# Interface edits in a nanobody designed against a Roadblock/LAMTOR2 domain-containing protein

The target was a Roadblock/LAMTOR2 domain-containing protein from Alveolata.

Target sequence: MAGAQTSEVDAVLKGFLTDYPTIIGFVVINADGIPTKWHESMPYERAVIYAALMSDFIAHCKKSLRGLLTGPAESELANVRLRTKEGTEIICVTQTEYTLVVIQNCTGKPWVQDEEAAGAAGGGEAGA

Starting nanobody (VHH), numbered sequentially along the chain: EVQLVESGGGLVQAGGSLRLSCVASGISAILIFAAWYRQPPGNERDWVATILLFFERYADSVKGRFTVSRDNAKNTLYLQMNSLEPEDTATYYCWDAIADIWGQGTLVTVSS

In silico complex, binder last:
């Protein structure tokens, strides 16, 4: 029997990770800061670290926005997007009850730079 | 209580178009990780399309014809269905993956 049906969430996420290999991680975090779902290749310890650090970071972002923006609207933080120089992107969307964290490789580039390819062609079989 | 409400279903001729809407009520359903499913008469529920943040994924049978999208301001998920075929006849359901809740469904009938 498909028990709890291997959760619809699990099935949908598996399809996504196949179609979007640049997505290298994700974590769903409940209102208490506890990870409830995470990437199949991510150890639980990593999910806990993401949950703790990103929850704390989001709280700080909200505090900073309150200090920078004086409007009475209580604008909710819509999302946070962090990008490293190497092209890793961490995207967080938070709501009152859940936070979704997605980690992706935004470079899309091969591990080896074009410089190596050019050098190999010059020094390789052509014997230039 | 949090609810998802689908609308926009109806009878349409083959080759036609429909746009389904799914509106979330309550504070826990945001439709940022959400999907459309469909259940053809007498058959099991089949996955149609999913949206995760800015990423979209489609079942092969609808790719190129259907588009999932989200309106943040209205907290609404859409399914634009073009070039409809009789095989698209089904009850269409909206699902919020974060809250793990389903809508009641909206019937789409595509006649030849």
């Amino acid at each position: 029997m498909a028990g709890a049906q291997t959760s619809e969430v699990d099935a949908v996420l598996k399809g996504f990770l196949t179609d979007y290999p640049t997505i290298i991680g994700f974590v769903v975090i409940n209102a208490d800061g506890i990870p409830t779902k995470w990437h199949e290749s991510m150890p639980y310890e990593r999910a806990v670290i993401y949950a703790a650090l990103m929850s704390d970071f989001i709280a700080h972002c909200k505090k900073s926005l309150r200090g920078l923006l004086t409007g009475p609207a209580e604008s909710e933080l819509a999302n946070v997007r962090l990008r490293t120089k190497e092209g890793t992107e961490i995207i967080c969307v938070t709501q009152t009850e859940y936070t979704l964290v997605v980690i992706q490789n935004c470079t899309g580039k091969p591990w080896v730079q074009d410089e190596e390819a050019a050098g190999a062609a010059g020094g390789g079989e052509a014997g230039a | 209580e949090v609810q998802l409400v689908e609308s926009g279903g109806g009878l349409v001729q083959a080759g036609g178009s429909l746009r389904l809407s799914c509106v979330a009520s309550g504070i826990s359903a945001i439709l940022i990780f959400a999907a459309w499913y469909r259940q053809p008469p007498g058959n099991e529920r089949d996955w149609v399309a999913t949206i995760l943040l800015f990423f979209e994924r489609y079942a092969d049978s609808v790719k190129g014809r259907f588009t999932v999208s989200r309106d943040n301001a209205k907290n609404t998920l859409y399914l634009q269905m073009n070039s409809l075929e009789p095989e698209d006849t089904a009850t269409y359901y909206c699902w919020d993956a974060i809250a793990d809740i389903w809508g009641q469904g909206t019937l789409v009938t595509v006649s030849s």

All structures and binding outcomes described here were computed, and none was measured experimentally.

## 1. Binder position 52

The first candidate carried tyrosine in place of Leu52, a CDR2 residue that lay against target Phe16 and Leu100. Following this edit, predicted binding was greatly reduced, and the starting design remained the current lead. The candidate could not be placed reliably on the target, suggesting that a bulky, hydroxyl-bearing ring fitted this hydrophobic site poorly.

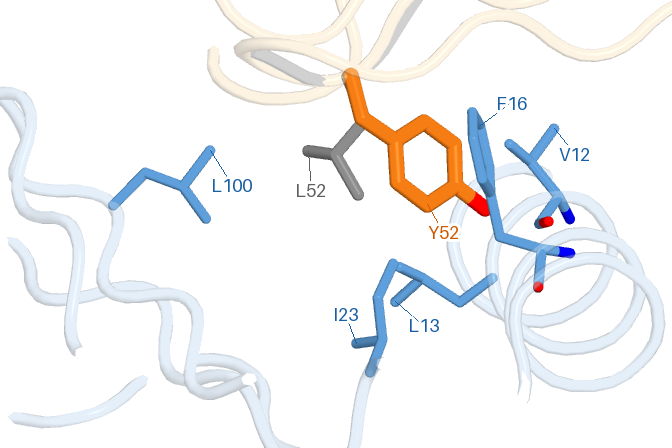
Tyrosine (new, orange) in place of Leu52 (old, gray), overlaid on the earlier pose, with target Val12, Leu13, Phe16, Ile23 and Leu100 in blue. These views use one predicted model apiece and draw its polar contacts as dashes; the description keeps to bonds found in a majority of the models.

## 2. Binder positions 51 and 56

CDR2 received leucine in place of Ile51, which grazed target Phe16, and tyrosine in place of Glu56, which formed a backbone hydrogen bond to target Tyr20. This candidate was predicted to be on par with the current lead and was not retained. Both interactions persisted, probably because neither depended much on the side chain.

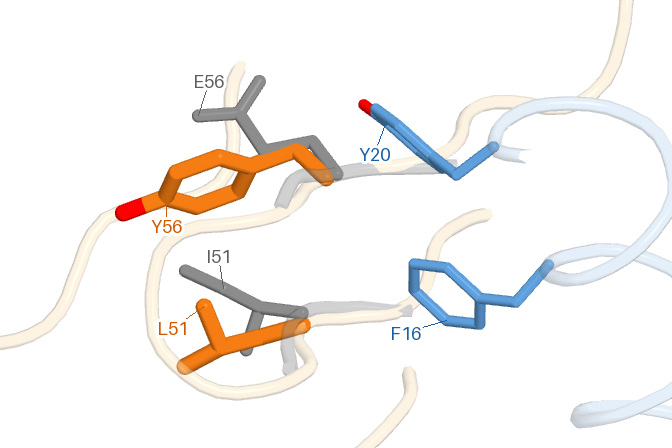
Leucine in place of Ile51 and tyrosine in place of Glu56, with target Phe16 and Tyr20.

## 3. Binder positions 50 and 52

Leucine in place of Thr50 was combined with glycine in place of Leu52. In CDR2, the threonine had touched target Val12 and Phe16, and Leu52 had touched target Phe16 and Leu100. Relative to the current lead, the edits sharply weakened the modelled association and were discarded. No dependable binding mode emerged. Glycine may have left a cavity, although crowding by the new leucine could not be excluded.

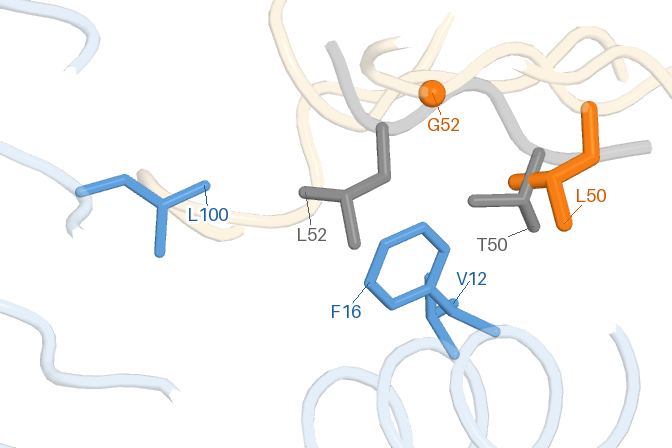
Leucine in place of Thr50 and glycine in place of Leu52, with target Val12, Phe16 and Leu100.

## 4. Binder positions 33 and 56

This candidate had asparagine in place of Phe33 (CDR1), which rested on the target helix at Val12 and Leu13, and aspartate in place of Glu56, the backbone partner of target Tyr20. Put simply, it was expected to stick far less tightly, and it was set aside. Its position on the target was uncertain. Because position 56 had tolerated tyrosine, loss of the hydrophobic ring at 33 was the likelier cause.

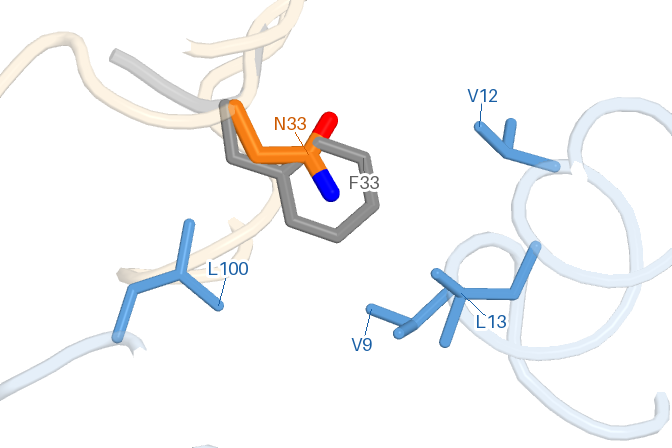
Asparagine in place of Phe33, overlaid on the earlier pose, with target Val9, Val12, Leu13 and Leu100.

## 5. Binder positions 28 and 50

The edits were tyrosine in place of Ser28 (CDR1), which hydrogen-bonded to target Glu97, and asparagine in place of Thr50, which contacted target Val12 and Phe16. Predicted affinity was essentially unaltered, so the current lead stood. Tyr28 leaned on target Glu97 without the hydrogen bond, Asn50 preserved the threonine's contacts, and binder Ile30 reached target Tyr98. The added packing may have offset the lost bond.

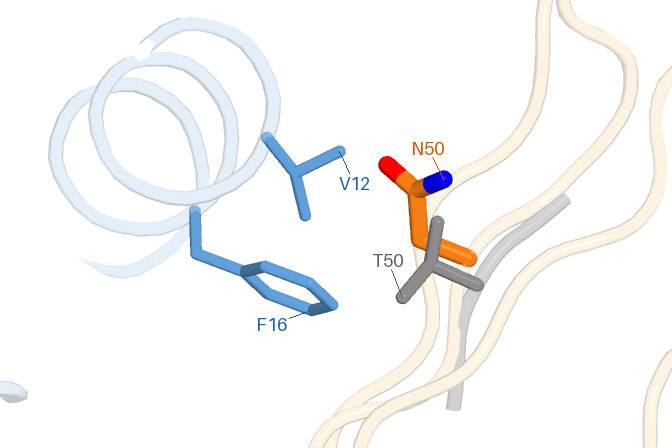
Asparagine in place of Thr50, with target Val12 and Phe16.

## 6. Binder positions 56 and 98

Leucine in place of Glu56, whose backbone bonded to target Tyr20, accompanied valine in place of Ile98, a CDR3 residue touching target Tyr98. The candidate was predicted to keep roughly the affinity of the current lead and was not adopted. Both interactions survived, although binder Phe54 and Phe55 lost contact with target Arg81 and Gln104, respectively. Valine, also branched and nonpolar, apparently served much as isoleucine had.

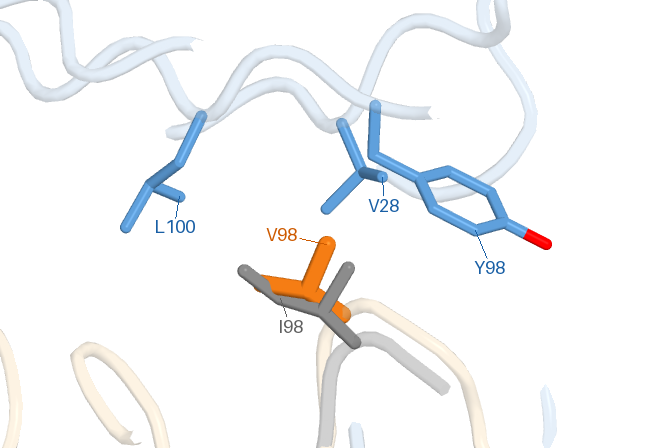
Valine in place of Ile98, with target Val28, Tyr98 and Leu100.

## 7. Binder positions 55 and 99

The binder received tryptophan in place of Phe55 (CDR2), which contacted target Phe16, Tyr20, Ile23 and Gln104, and arginine in place of Ala99 (CDR3), which had no stable partner. Following these edits, predicted binding was enhanced, and the candidate became the current lead.

Trp55 kept the earlier contacts and extended to target Val102. Arg99 formed a hydrogen bond with target Gln95 and a salt bridge with target Glu97, while binder Ile32 gained contact with target Tyr98. Broader ring packing and complementary charge could each have helped, but neither was tested alone.

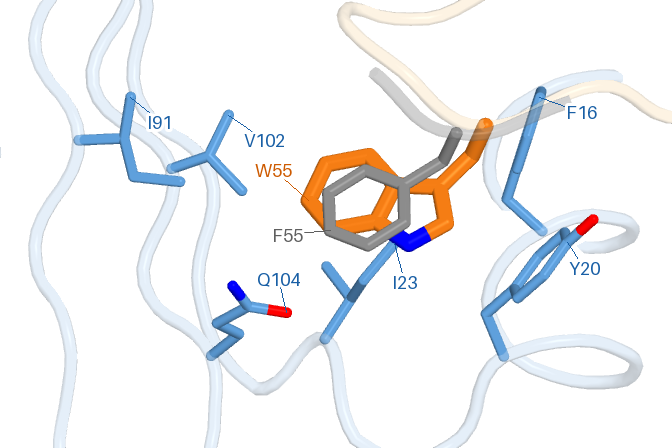
Tryptophan in place of Phe55, with target Phe16, Tyr20, Ile23, Ile91, Val102 and Gln104.

## 8. Binder positions 56 and 98

Tyrosine was introduced in place of both Glu56, with its backbone bond to target Tyr20, and Ile98, which now touched target Val28 and Tyr98. The result was predicted to be a much poorer binder than the current lead and was dropped. The tyrosines kept those contacts, but binder Phe33 and Leu52 lost the packing against target Phe26 seen in the lead. Since Tyr56 had been tolerated in candidate 2, the larger ring at binder position 98 plausibly disturbed the fit.

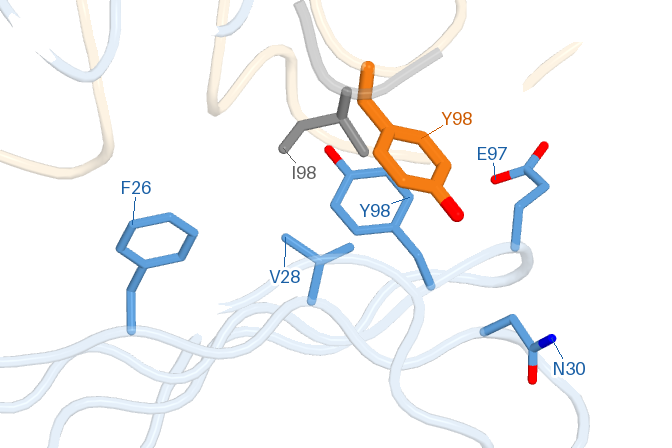
Tyrosine in place of Ile98, with target Phe26, Val28, Asn30, Glu97 and Tyr98.

## 9. Binder position 54

The sole edit was tryptophan in place of Phe54, a CDR2 residue lying against target Arg81. Relative to the current lead, it did not appreciably alter the computed association and was not kept. Trp54 touched target Ile91 as well as Arg81, suggesting that extra aromatic surface here was worth little.

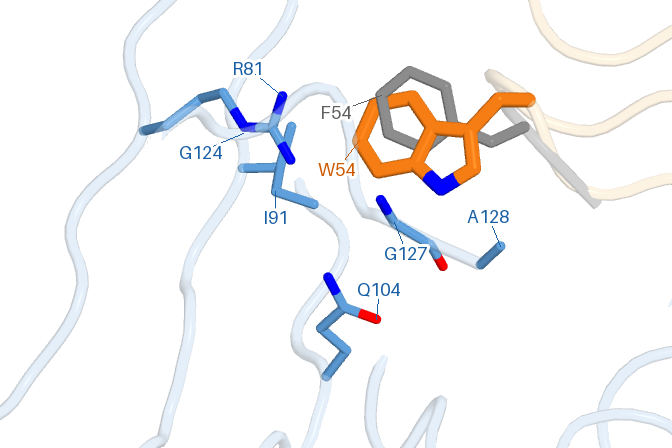
Tryptophan in place of Phe54, with target residues including Arg81, Ile91 and Gln104.

## 10. Binder positions 33 and 52

Tyrosine in place of Phe33 was paired with phenylalanine in place of Leu52. Phe33 had contacted target Val12, Leu13 and Phe26, and Leu52 had contacted target Phe16 and Phe26. In short, the binder was predicted to hold the target much less tightly, and the lead was unchanged. No reliable complex was obtained. Either enlargement might have crowded this hydrophobic patch, and burying a hydroxyl could have added a penalty.

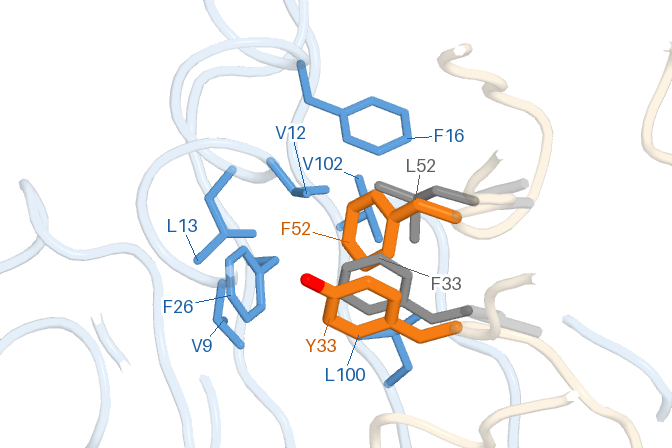
Tyrosine in place of Phe33 and phenylalanine in place of Leu52, with target residues including Val12, Leu13, Phe16 and Phe26.

## 11. Binder position 54

This candidate carried asparagine in place of Phe54, whose ring met target Arg81. Predicted affinity was improved, making it the current lead. Asn54 made no persistent target contact, while binder Phe33 gained contact with target Phe16. The binder may have settled differently, but the local contacts did not explain the gain.

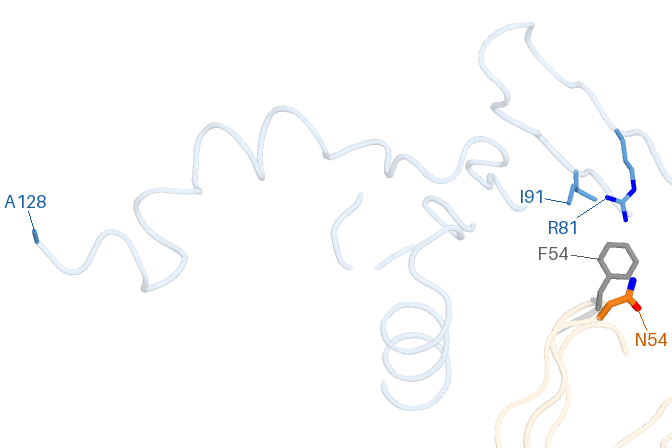
Asparagine in place of Phe54, with target Arg81, Ile91 and Ala128.

## 12. Binder positions 57 and 99

The edits were valine in place of Arg57 (CDR2) and asparagine in place of Arg99. Arg57 had lain along target Gly15, Phe16 and Asp19, hydrogen-bonding to the glycine backbone and forming a salt bridge with the aspartate. Arg99 had engaged target Gln95, Glu97 and Tyr98. The candidate was predicted to lose substantial affinity and was rejected. Its binding geometry was unresolved. Removing the positive partners of acidic target residues was a likely cause, though the edits' shares could not be separated.

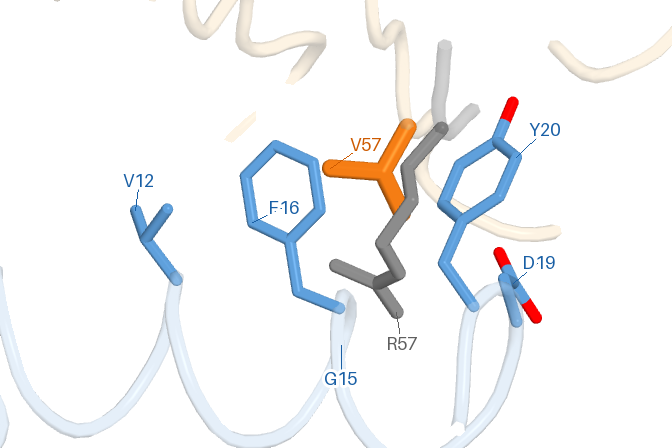
Valine in place of Arg57, with target Val12, Gly15, Phe16, Asp19 and Tyr20.

## 13. Binder positions 32 and 54

Asparagine in place of Ile32 (CDR1), which touched target Val93, Tyr98 and Leu100, was combined with phenylalanine in place of Asn54, which lacked a steady partner. Following these edits, modelled binding was enhanced, and the candidate became the current lead.

Asn32 stayed against target Val93 and hydrogen-bonded to target Tyr98, while the restored Phe54 met target Arg81 and Ile91. This design differed from candidate 7, an earlier lead, only by Asn32. That comparison pointed to a benefit from asparagine, perhaps through its amide pairing with the tyrosine.

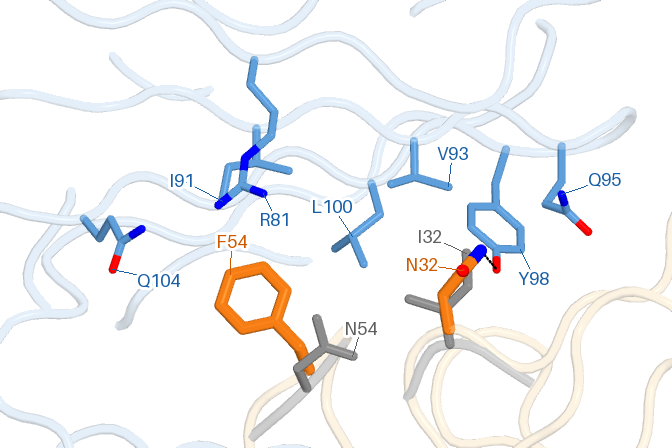
Asparagine in place of Ile32 and phenylalanine in place of Asn54, with target residues including Arg81, Ile91, Val93 and Tyr98.

## 14. Binder positions 32 and 52

The binder received proline in place of Asn32, which touched target Val93 and bonded to target Tyr98, and isoleucine in place of Leu52, which contacted target Phe16 and Phe26. It was predicted to be a far poorer binder than the current lead and was not carried forward.

Pro32 rested on target Tyr98 and Leu100 without the hydrogen bond, and Ile52 kept the leucine's partners. Elsewhere, binder Phe33 reached target Val9, and binder Ile98 gained a backbone hydrogen bond to target Lys37. The lost bond, a constrained loop or altered branching at 52 may have outweighed these additions.

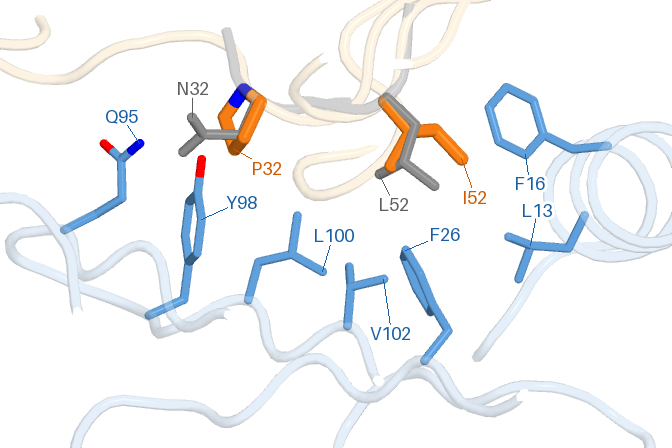
Proline in place of Asn32 and isoleucine in place of Leu52, with target residues including Phe16, Phe26, Tyr98 and Leu100.

## 15. Binder position 98

CDR3 received proline in place of Ile98, which by now contacted target Val28, Tyr98 and Leu100. Relative to the current lead, the edit greatly weakened the predicted association and was discarded. Pro98 retained target Val28 and Tyr98 but not Leu100. Because the shorter valine had been tolerated earlier, proline's backbone restriction may have mattered more than its reach.

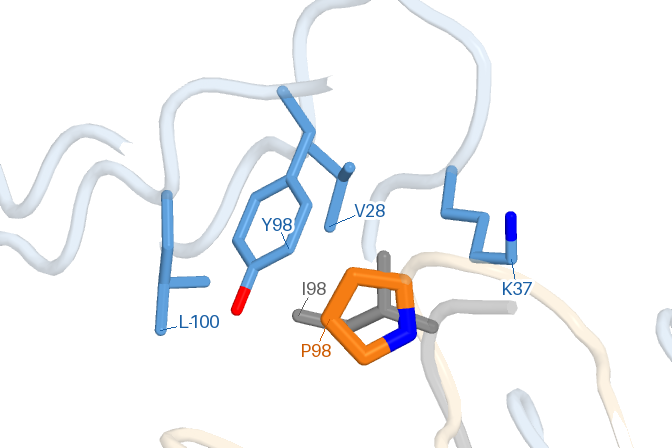
Proline in place of Ile98, with target Val28, Lys37, Tyr98 and Leu100.

## 16. Binder positions 55 and 97

Tyrosine in place of Trp55 accompanied valine in place of Ala97 (CDR3). The tryptophan had spanned target Phe16, Tyr20, Ile23, Val102 and Gln104, whereas the alanine only brushed target Val9. Put simply, the candidate was expected to stick less tightly, and the current lead was kept. Tyr55 hydrogen-bonded to target Gln104 but no longer reached Val102, and binder Val97 settled against target Val9. Reduced hydrophobic coverage at 55 was a plausible cause, although the edits were not isolated.

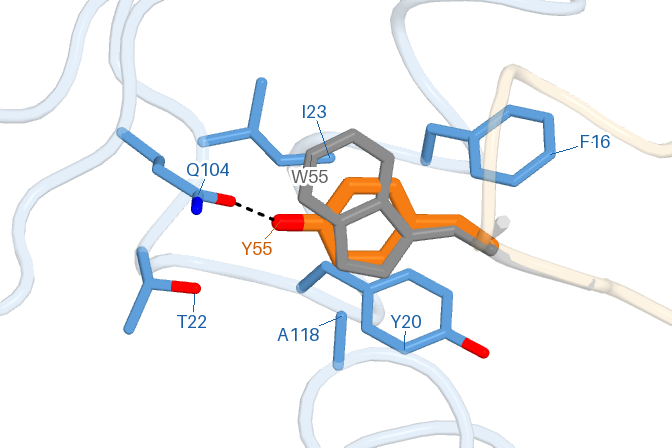
Tyrosine in place of Trp55, with the earlier binder overlaid on the new pose and target residues including Phe16, Tyr20, Ile23 and Gln104.

## Final design and target preferences

Candidate 13 was the best overall, differing from the start by Asn32, Trp55 and Arg99. Its predicted binding was far better than that of the starting design, and its interface was modelled with confidence.

Final sequence: EVQLVESGGGLVQAGGSLRLSCVASGISAILNFAAWYRQPPGNERDWVATILLFWERYADSVKGRFTVSRDNAKNTLYLQMNSLEPEDTATYYCWDAIRDIWGQGTLVTVSS

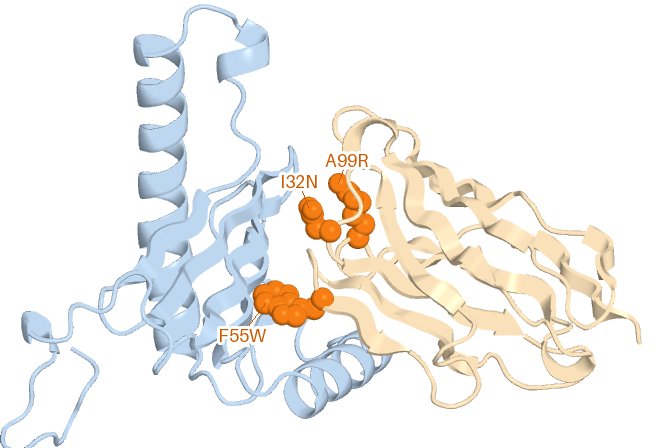
The final complex, with the target pale blue, the binder pale orange and side chains differing from the start as orange spheres.

The predictions favored a hydrophobic center, with binder Phe33, Leu52, Leu53 and Trp55 covering the target helix around Val12 and Phe16 and the strand surface around Phe26, Val93 and Val102. Binder Tyr37 and Trp95 met the helix near target Glu8 but, like Leu53, were never varied. Around this center, the favored binder had a branched aliphatic residue at 98, asparagine at 32 bonding to target Tyr98, and arginines at 57 and 99 opposite target Asp19 and Glu97. Binder positions 54 and 56 accepted varied side chains.

The predictions disfavored candidates with an aromatic residue, glycine or isoleucine at binder position 52, a polar group at 33, proline at 32 or 98, tyrosine at 55 or 98, or both arginines removed. Only tyrosine at 52 and proline at 98 were tested singly, making them the clearest edits to avoid.